# Minibinder variants against a MarR family regulator

The target was a DNA-binding transcriptional regulator of the MarR family from Bacteroidota, possibly a single domain of it.

Target sequence: MNTNLSTQEIYTLLTGRLSMTLNRTLLQQFKANNIPLTREQWSILAVLWKEDGCSQQTLATETHRDKPSVTRLLDKMEKDNLIVRKAHENDRRLNLIYLTEKGKSYEKDAFRIVNEIELIATKGLTDFQIQNLKDAVRTIMSNIENR

Starting minibinder: QLSDDLPLIEWINQASKQILDELVEIALENGNPEEFKEERAVLKQSAKDWVKAIEKGEQPGSDEFKKLLKKFIKQ

Modelled complex:
Amino acid sequence: MNTNLSTQEIYTLLTGRLSMTLNRTLLQQFKANNIPLTREQWSILAVLWKEDGCSQQTLATETHRDKPSVTRLLDKMEKDNLIVRKAHENDRRLNLIYLTEKGKSYEKDAFRIVNEIELIATKGLTDFQIQNLKDAVRTIMSNIENR
Amino acid sequence: QLSDDLPLIEWINQASKQILDELVEIALENGNPEEFKEERAVLKQSAKDWVKAIEKGEQPGSDEFKKLLKKFIKQ
């Protein structure tokens, strides 16, 4: 196969295709288990399941999303009764995001599904190999950032 | 940056997006910013569309995005 892709383009395509495949599998399993979450909504909930009462900025930072995107996600999630916004007691300009009982209800099944997918996807890899992959990716990111 | 505490699915998604964002930033900083303004705007939007497709588990892309990224990075 002939390709003129640079190393950086190859890594972007490889990580993007891996992400696409994992995301599709996640969504198929969510649907099969009656979990009505998008991947984006799951990523927001995953932060809140660890730390309820997050600011919108914390959610944007932890999910690597811009603020307008997080706002649109939160608007939809609030309409779906997954979260509520409450003004911060000491700063009314700051809203904190809290899970509803419905938002809490998906944590156990979502965690099980994600773990099952990741076990299948990493079959045949040691923890050391996975860590080396992560370290290699971090090195590439640092080289690009610090060019 | 990327926490080892993230589920692998999320880690890979964030890594992919961050690499793409940096490559697009490099491409947009190359050359004279007053040149090719329309193509620079298309590059920015195409990167966003690419990420949105990946989030949905859909095949991303356009040949134009890849072409523009190559053009501006190699200048």
């Amino acid at each position: 196969m002939n390709t003129n892709l640079s190393t950086q383009e190859i890594y972007t395509l490889l990580t993007g295709r891996l992400s696409m495949t994992l995301n599709r599998t996640l969504l198929q399993q969510f649907k099969a288990n009656n979990i009505p979450l998008t991947r984006e909504q799951w990523s927001i909930l995953a932060v809140l399941w660890k730390e309820d009462g997050c600011s919108q900025q914390t959610l944007a930072t932890e999910t690597h999303r811009d603020k307008p995107s997080v706002t649109r996600l939160l608007d939809k999630m609030e309409k779906d009764n997954l979260i509520v916004r409450k003004a911060h007691e000491n700063d009314r300009r700051l809203n904190l995001i809290y899970l509803t009982e419905k938002g809490k209800s998906y944590e156990k099944d979502a965690f099980r599904i994600v773990n099952e997918i990741e076990l299948i996807a990493t079959k045949g890899l040691t923890d050391f190999q996975i860590q080396n992959l992560k370290d290699a990716v971090r090195t590439i990111m640092s080289n690009i950032e610090n060019r | 940056q990327l926490s080892d505490d993230l589920p692998l699915i999320e880690w890979i998604n964030q890594a992919s997006k961050q690499i793409l964002d940096e490559l697009v930033e490099i491409a947009l900083e190359n050359g004279n910013p007053e040149e090719f303004k329309e193509e620079r705007a298309v590059l920015k939007q195409s990167a966003k569309d690419w990420v949105k497709a990946i989030e949905k588990g859909e095949q991303p892309g356009s040949d134009e995005f890849k072409k523009l990224l190559k053009k501006f990075i190699k200048q």

Nothing here was measured: all structures and effects on binding are computed predictions.

## 1. W11R and I12L

This variant was predicted to bind far worse than the starting design, which remained the baseline. In the binder's first helix, Trp11 had lain against the target's Lys134, Val137 and Arg138. Arg11 brought a positive charge close to Arg138, probably an unfavorable pairing, and binder Asp4 lost its salt bridge to that residue. Leu12 kept Ile12's contact with target Leu18 but lost Ser19.

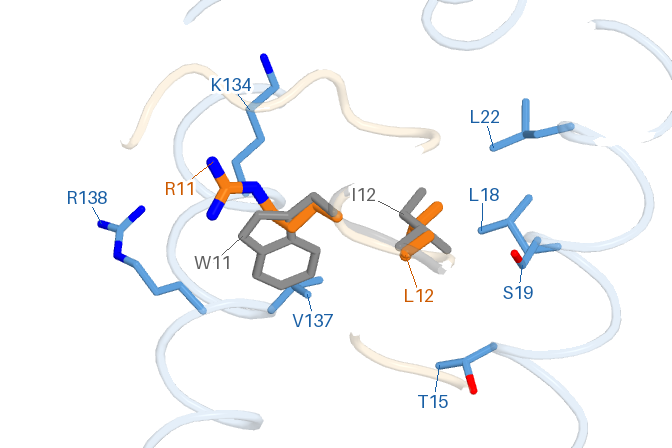
W11R and I12L near target Leu18, Ser19, Lys134, Val137 and Arg138, with old side chains gray, new ones orange and target residues blue. Only one of the repeated predictions is pictured each time, with dashes for its possible hydrogen bonds; the text follows the consensus of the predictions, so the two can differ.

## 2. L8Y and L69W

These replacements gave a much poorer predicted binder. Like Leu8, Tyr8 rested on target Glu118 and formed a backbone hydrogen bond with it, and it also reached Lys134. Trp69, in the binder's third helix, only grazed target Gln8. The contacts did not explain the decline.

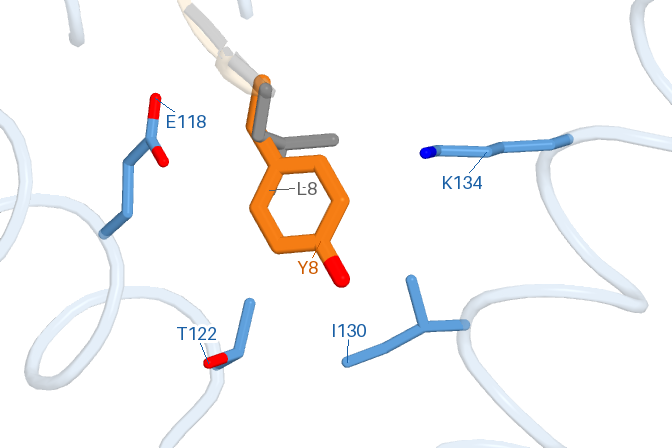
L8Y beside target Glu118, Thr122, Ile130 and Lys134.

## 3. L2W and Q59W

With tryptophan at both loop positions, the design was predicted to bind far worse. Trp2 kept the leucine's contacts with target Arg138 and Met141 and added Val137, while Trp59 traded target Met20 for Ser19 and Asn23. The binder shifted, perhaps to accommodate the large rings, and its Pro7 left target Trp42.

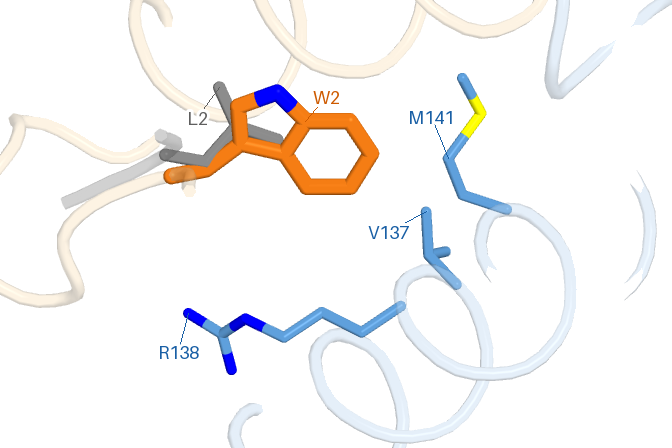
L2W with target Val137, Arg138 and Met141.

## 4. I12V and D63E

The variant was a better predicted binder and became the baseline. Val12 retained the isoleucine's contacts with target Leu18 and Ser19 and added Leu22, suggesting that a smaller branched side chain sat well on this largely nonpolar patch. Position 63, in the third helix, had no lasting target contact before or after, though its contribution could not be excluded.

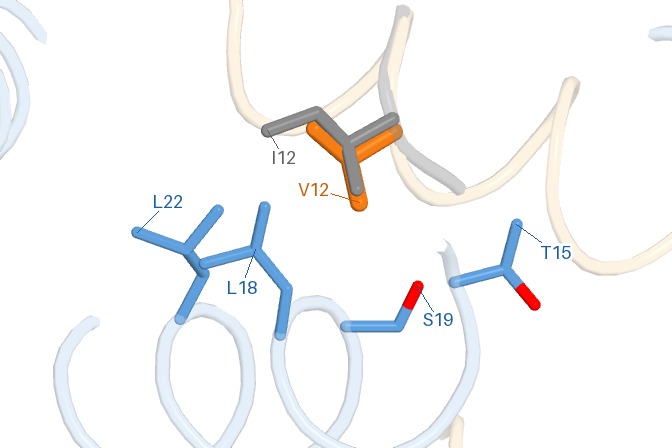
I12V among target Thr15, Leu18, Ser19 and Leu22.

## 5. L8K and I26W

This pair was predicted to bind about as well as the baseline and was not kept. Lys8 preserved the leucine's contacts with target Glu118 and extended to Thr122 and Ile130, its long hydrocarbon stem plausibly standing in for leucine. Farther along the first helix, Trp26 leaned on target Arg147 just as Ile26 had.

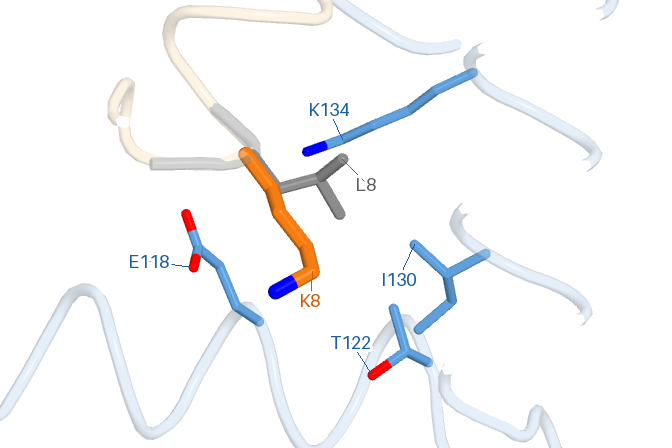
L8K near target Glu118, Thr122, Ile130 and Lys134.

## 6. L20M and E22Q

The result was neither a clearly better nor a clearly poorer predicted binder, so the baseline stood. Met20 reached target Thr15, where Leu20 had made no persistent contact. Gln22 lay against target Ile144 as the glutamate had, suggesting that this first-helix position did not depend on a negative charge.

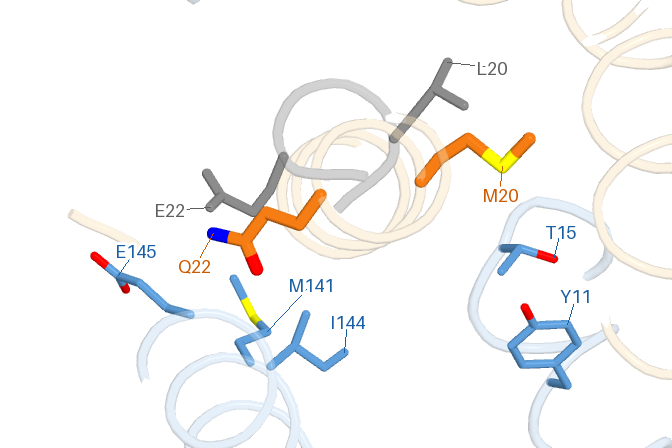
E22Q and L20M with target Tyr11, Thr15, Met141, Ile144 and Glu145.

## 7. Q1S and N13I

This variant was predicted to bind much worse than the baseline. Binder Asn13 had hydrogen-bonded to target Asn23 and touched Arg39. Ile13 pressed against both, and Ser19, but its side chain could not form hydrogen bonds, a likely cost in such polar surroundings. At the binder's N-terminus, glutamine and serine alike only brushed target His64.

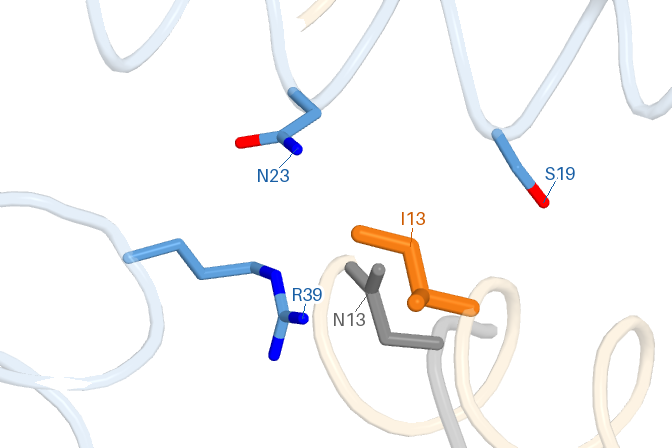
N13I facing target Ser19, Asn23 and Arg39.

## 8. I9F and K66R

A far poorer predicted binder came of these replacements. Binder Ile9 had nestled among the target's Leu22, Leu26, Trp42, Ile117 and Glu118. Phe9 gained Asn23 and Arg39 but lost Ile117, and binder Pro7 came away from Trp42, so the ring may have been too bulky for this hydrophobic site. Arg66, in the third helix, scarcely reached target Leu13.

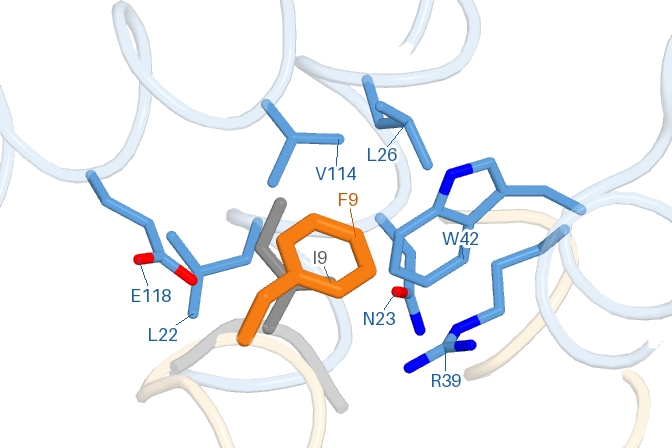
I9F surrounded by target Leu22, Asn23, Leu26, Arg39, Trp42, Val114 and Glu118.

## 9. N13I and K66V

The combination was predicted to bind far worse. Ile13 touched only target Ser19, giving up the asparagine's hydrogen bond to Asn23 and its contact with Arg39. Val66, like the lysine before it, made no lasting target contact. Two large declines with different partner replacements pointed to N13I as the probable cause.

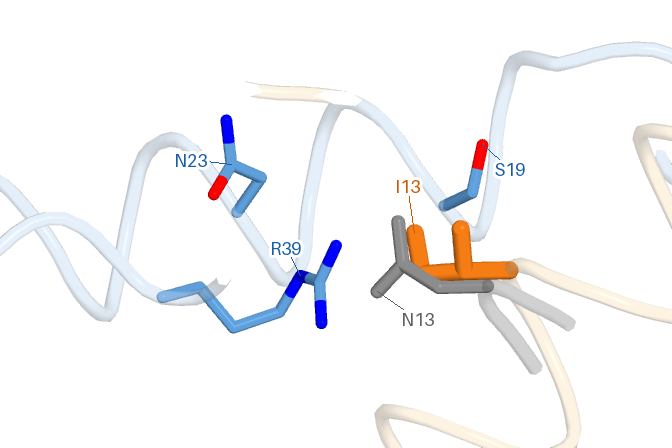
N13I with target Ser19, Asn23 and Arg39.

## 10. S62D and K66Y

This design was predicted to bind better and took over as the baseline. In the loop before the third helix, Ser62 had made no regular target contact. Asp62 hydrogen-bonded to the backbone of target Asp66, despite their like charges. Nearby, binder Pro60 gained contact with target Arg65, and binder Glu63 formed a backbone hydrogen bond with target Ser69. Tyr66 did not engage the target. Better seating of the loop may explain the gain, though neither replacement was tested alone.

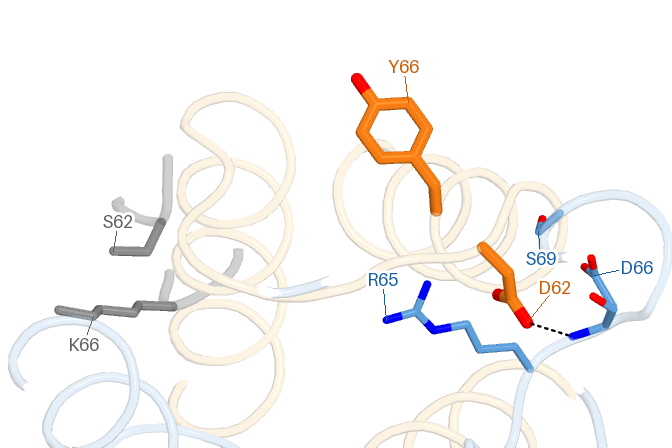
S62D and K66Y near target Arg65, Asp66 and Ser69, with the old binder laid onto the new pose.

## 11. D4L, W11Y and S46H

Together these made a poorer predicted binder. Leu4 touched target Lys134 and Arg138 and made a backbone hydrogen bond to Lys134, but could not keep Asp4's salt bridge to Arg138. Tyr11 preserved the tryptophan's contacts and hydrogen-bonded to the Lys134 backbone. In the second helix, His46 lost the serine's hydrogen bond to target Thr15. The binder also shifted, and the new bonds apparently did not make up for the losses.

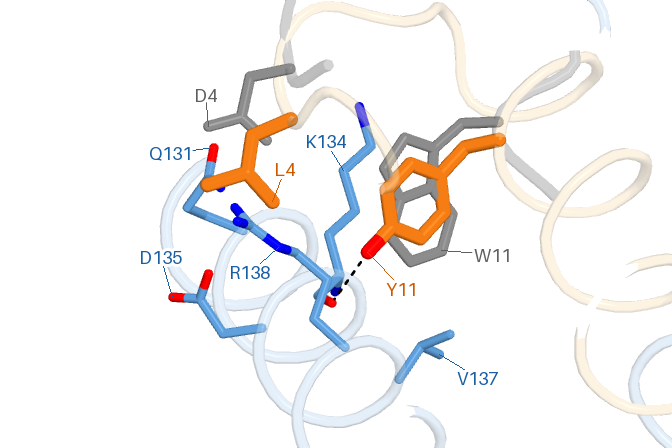
W11Y and D4L near target Gln131, Lys134, Asp135, Val137 and Arg138.

## 12. D4G, E29L and G57I

The variant was predicted to bind much worse. Gly4 had no side chain to continue the salt bridge with target Arg138, so the loss of this charge pair again accompanied a decline. Position 29 had no sustained target contact in either form, and loop position 57 only skimmed the target. Binder Glu10 and Lys17 also lost hydrogen bonds to target Ser43 and His64, respectively.

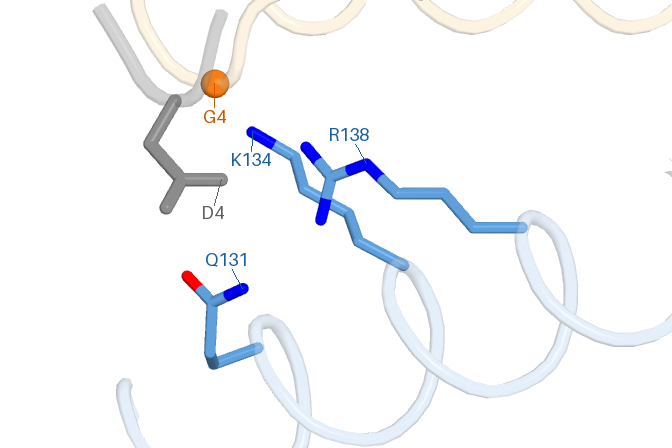
D4G beside target Gln131, Lys134 and Arg138.

## 13. Q18E and P60A

These replacements left the design a poorer predicted binder than the baseline. Binder Gln18 had touched target His64 and Met141, whereas Glu18 kept only Met141 and put a negative charge near Glu145. Pro60 had rested on target Arg39 and Arg65, but Ala60 made only glancing contacts. Charge repulsion, a looser loop or both could have been responsible.

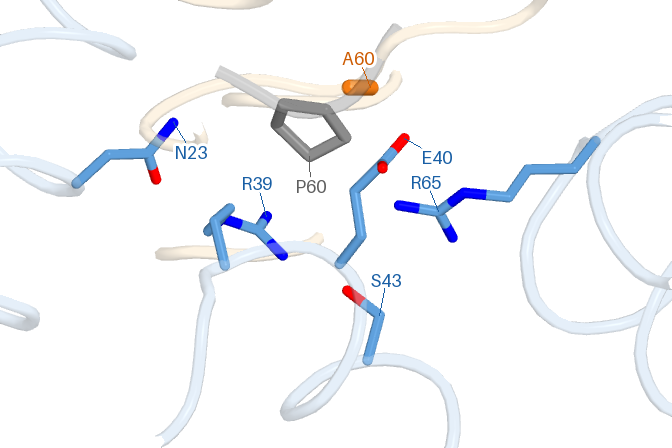
P60A near target Asn23, Arg39, Glu40, Ser43 and Arg65.

## 14. K56N, G61H and K70R

The three replacements produced a better predicted binder, which became the baseline. Loop residue Gly61 had made a backbone hydrogen bond to target Glu40; His61 kept it and added one to Arg65. Positions 56 and 70, in the second and third helices, had no stable target contact before or after. Firmer anchoring of the loop was a plausible explanation, although G61H was not isolated.

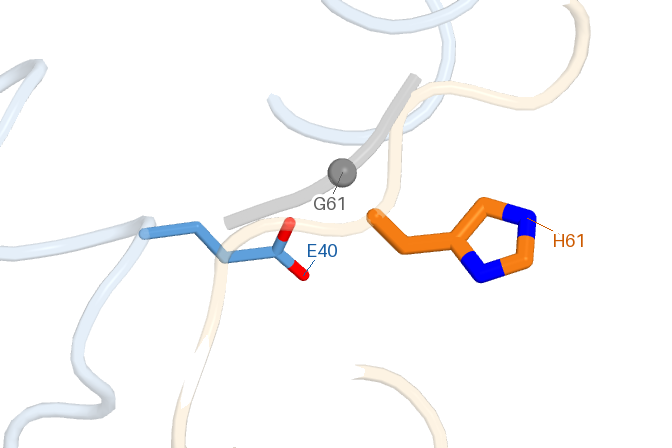
G61H next to target Glu40.

## 15. Q1T and H61E

This variant was predicted to bind far worse. Glu61 lost the histidine's backbone hydrogen bonds to target Glu40 and Arg65 and barely reached Arg72. A negative charge near Glu40 may have pushed the loop away, a problem neither glycine nor histidine would pose. Thr1 gave up only a faint contact with target His64.

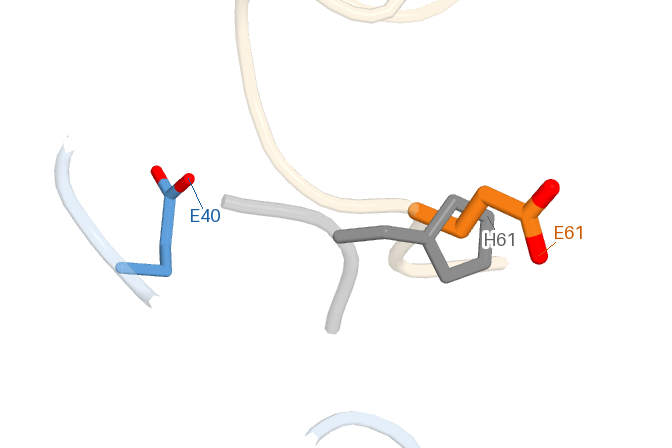
H61E with target Glu40.

## 16. P7I and Q18N

The pair yielded a much poorer predicted binder. Ile7 still touched target Trp42, but binder Ile9 lost Trp42 and Ile117, and binder Trp11 lost Arg138. The rigid proline just before the first helix may have helped position these residues. Asn18, shorter than glutamine, kept target Met141 but no longer reached His64.

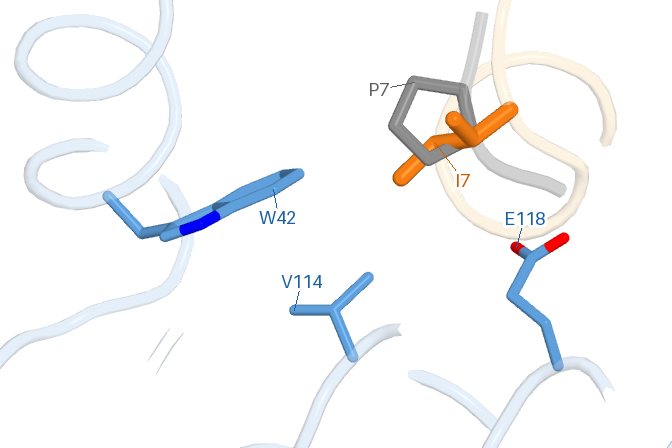
P7I near target Trp42, Val114 and Glu118.

## 17. K17L, G57P and E58K

With these replacements the design was predicted to bind far worse, and none of the new residues held a target contact. Binder Lys17 had hydrogen-bonded to the backbone of target His64. Loop residue Glu58 had formed a salt bridge with target Arg24 and a backbone hydrogen bond with Asn23. Reversing its charge probably hurt, and proline at 57 may have restricted a bend that glycine allowed.

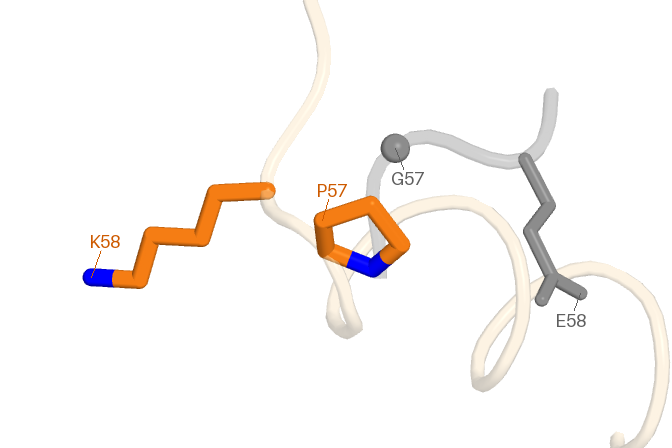
E58K and G57P, with the old binder laid onto the new pose and no target residue close enough to be drawn.

## 18. L2I and I26L

The variant was predicted to bind about equally well, leaving the baseline in place. Ile2 kept the leucine's backbone hydrogen bond to target Arg138 but lost Met141. Leu26 rested on target Arg147 as Ile26 had. Both positions appeared to tolerate an exchange of similar aliphatic side chains.

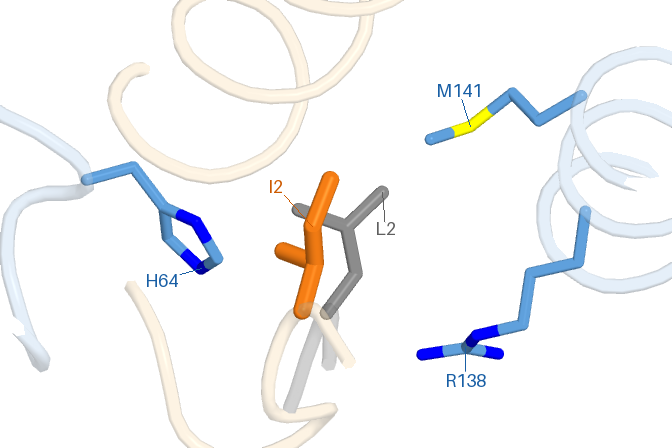
L2I near target His64, Arg138 and Met141.

## The final design

The best design came from variant 14 and carried I12V, K56N, G61H, S62D, D63E, K66Y and K70R. It was predicted to bind far better than the starting design, with a confidently modelled interface.

Final sequence: QLSDDLPLIEWVNQASKQILDELVEIALENGNPEEFKEERAVLKQSAKDWVKAIENGEQPHDEEFYKLLRKFIKQ

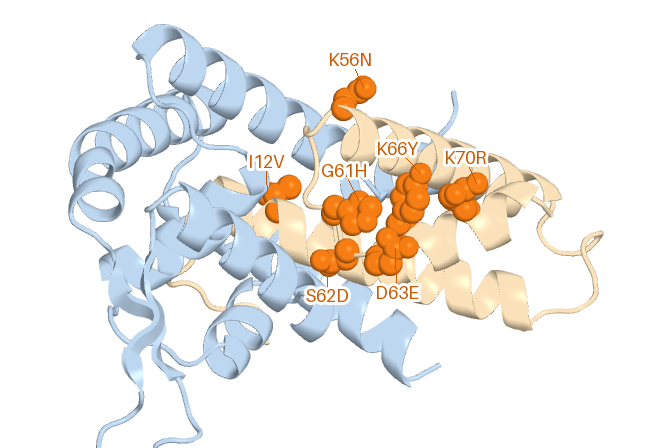
The final complex, with the target pale blue, the binder pale orange and side chains that differ from the start as orange spheres.

## What the target wants from a binder

Replacements always came in groups, so preferences at single positions were inferred. In and just before the binder's first helix, the predictions favored Pro7 on target Trp42, a branched aliphatic Ile9 in the adjoining hydrophobic site, a compact Val12 against target Leu18 and Leu22, and Trp11 across target Lys134, Val137 and Arg138. They also favored polar partners for polar target residues: Asp4 for Arg138, Asn13 for Ser19 or Asn23, and Lys17 and Gln18 for His64.

The binder's loop before the third helix formed another anchor. There the predictions favored Glu58 opposite target Arg24, Pro60 against target Arg39 and Arg65, and His61 and Asp62 along target Glu40, Arg65 and Asp66. Binder positions 8, 20, 22 and 26 accepted some replacements with little predicted effect.

The predictions argued against a bulky ring at binder position 9, tryptophan at 2 and 59 together, positive charge at 11 or 58, negative charge at 18 or 61, a nonpolar side chain at 13, and removal of the acid at 4.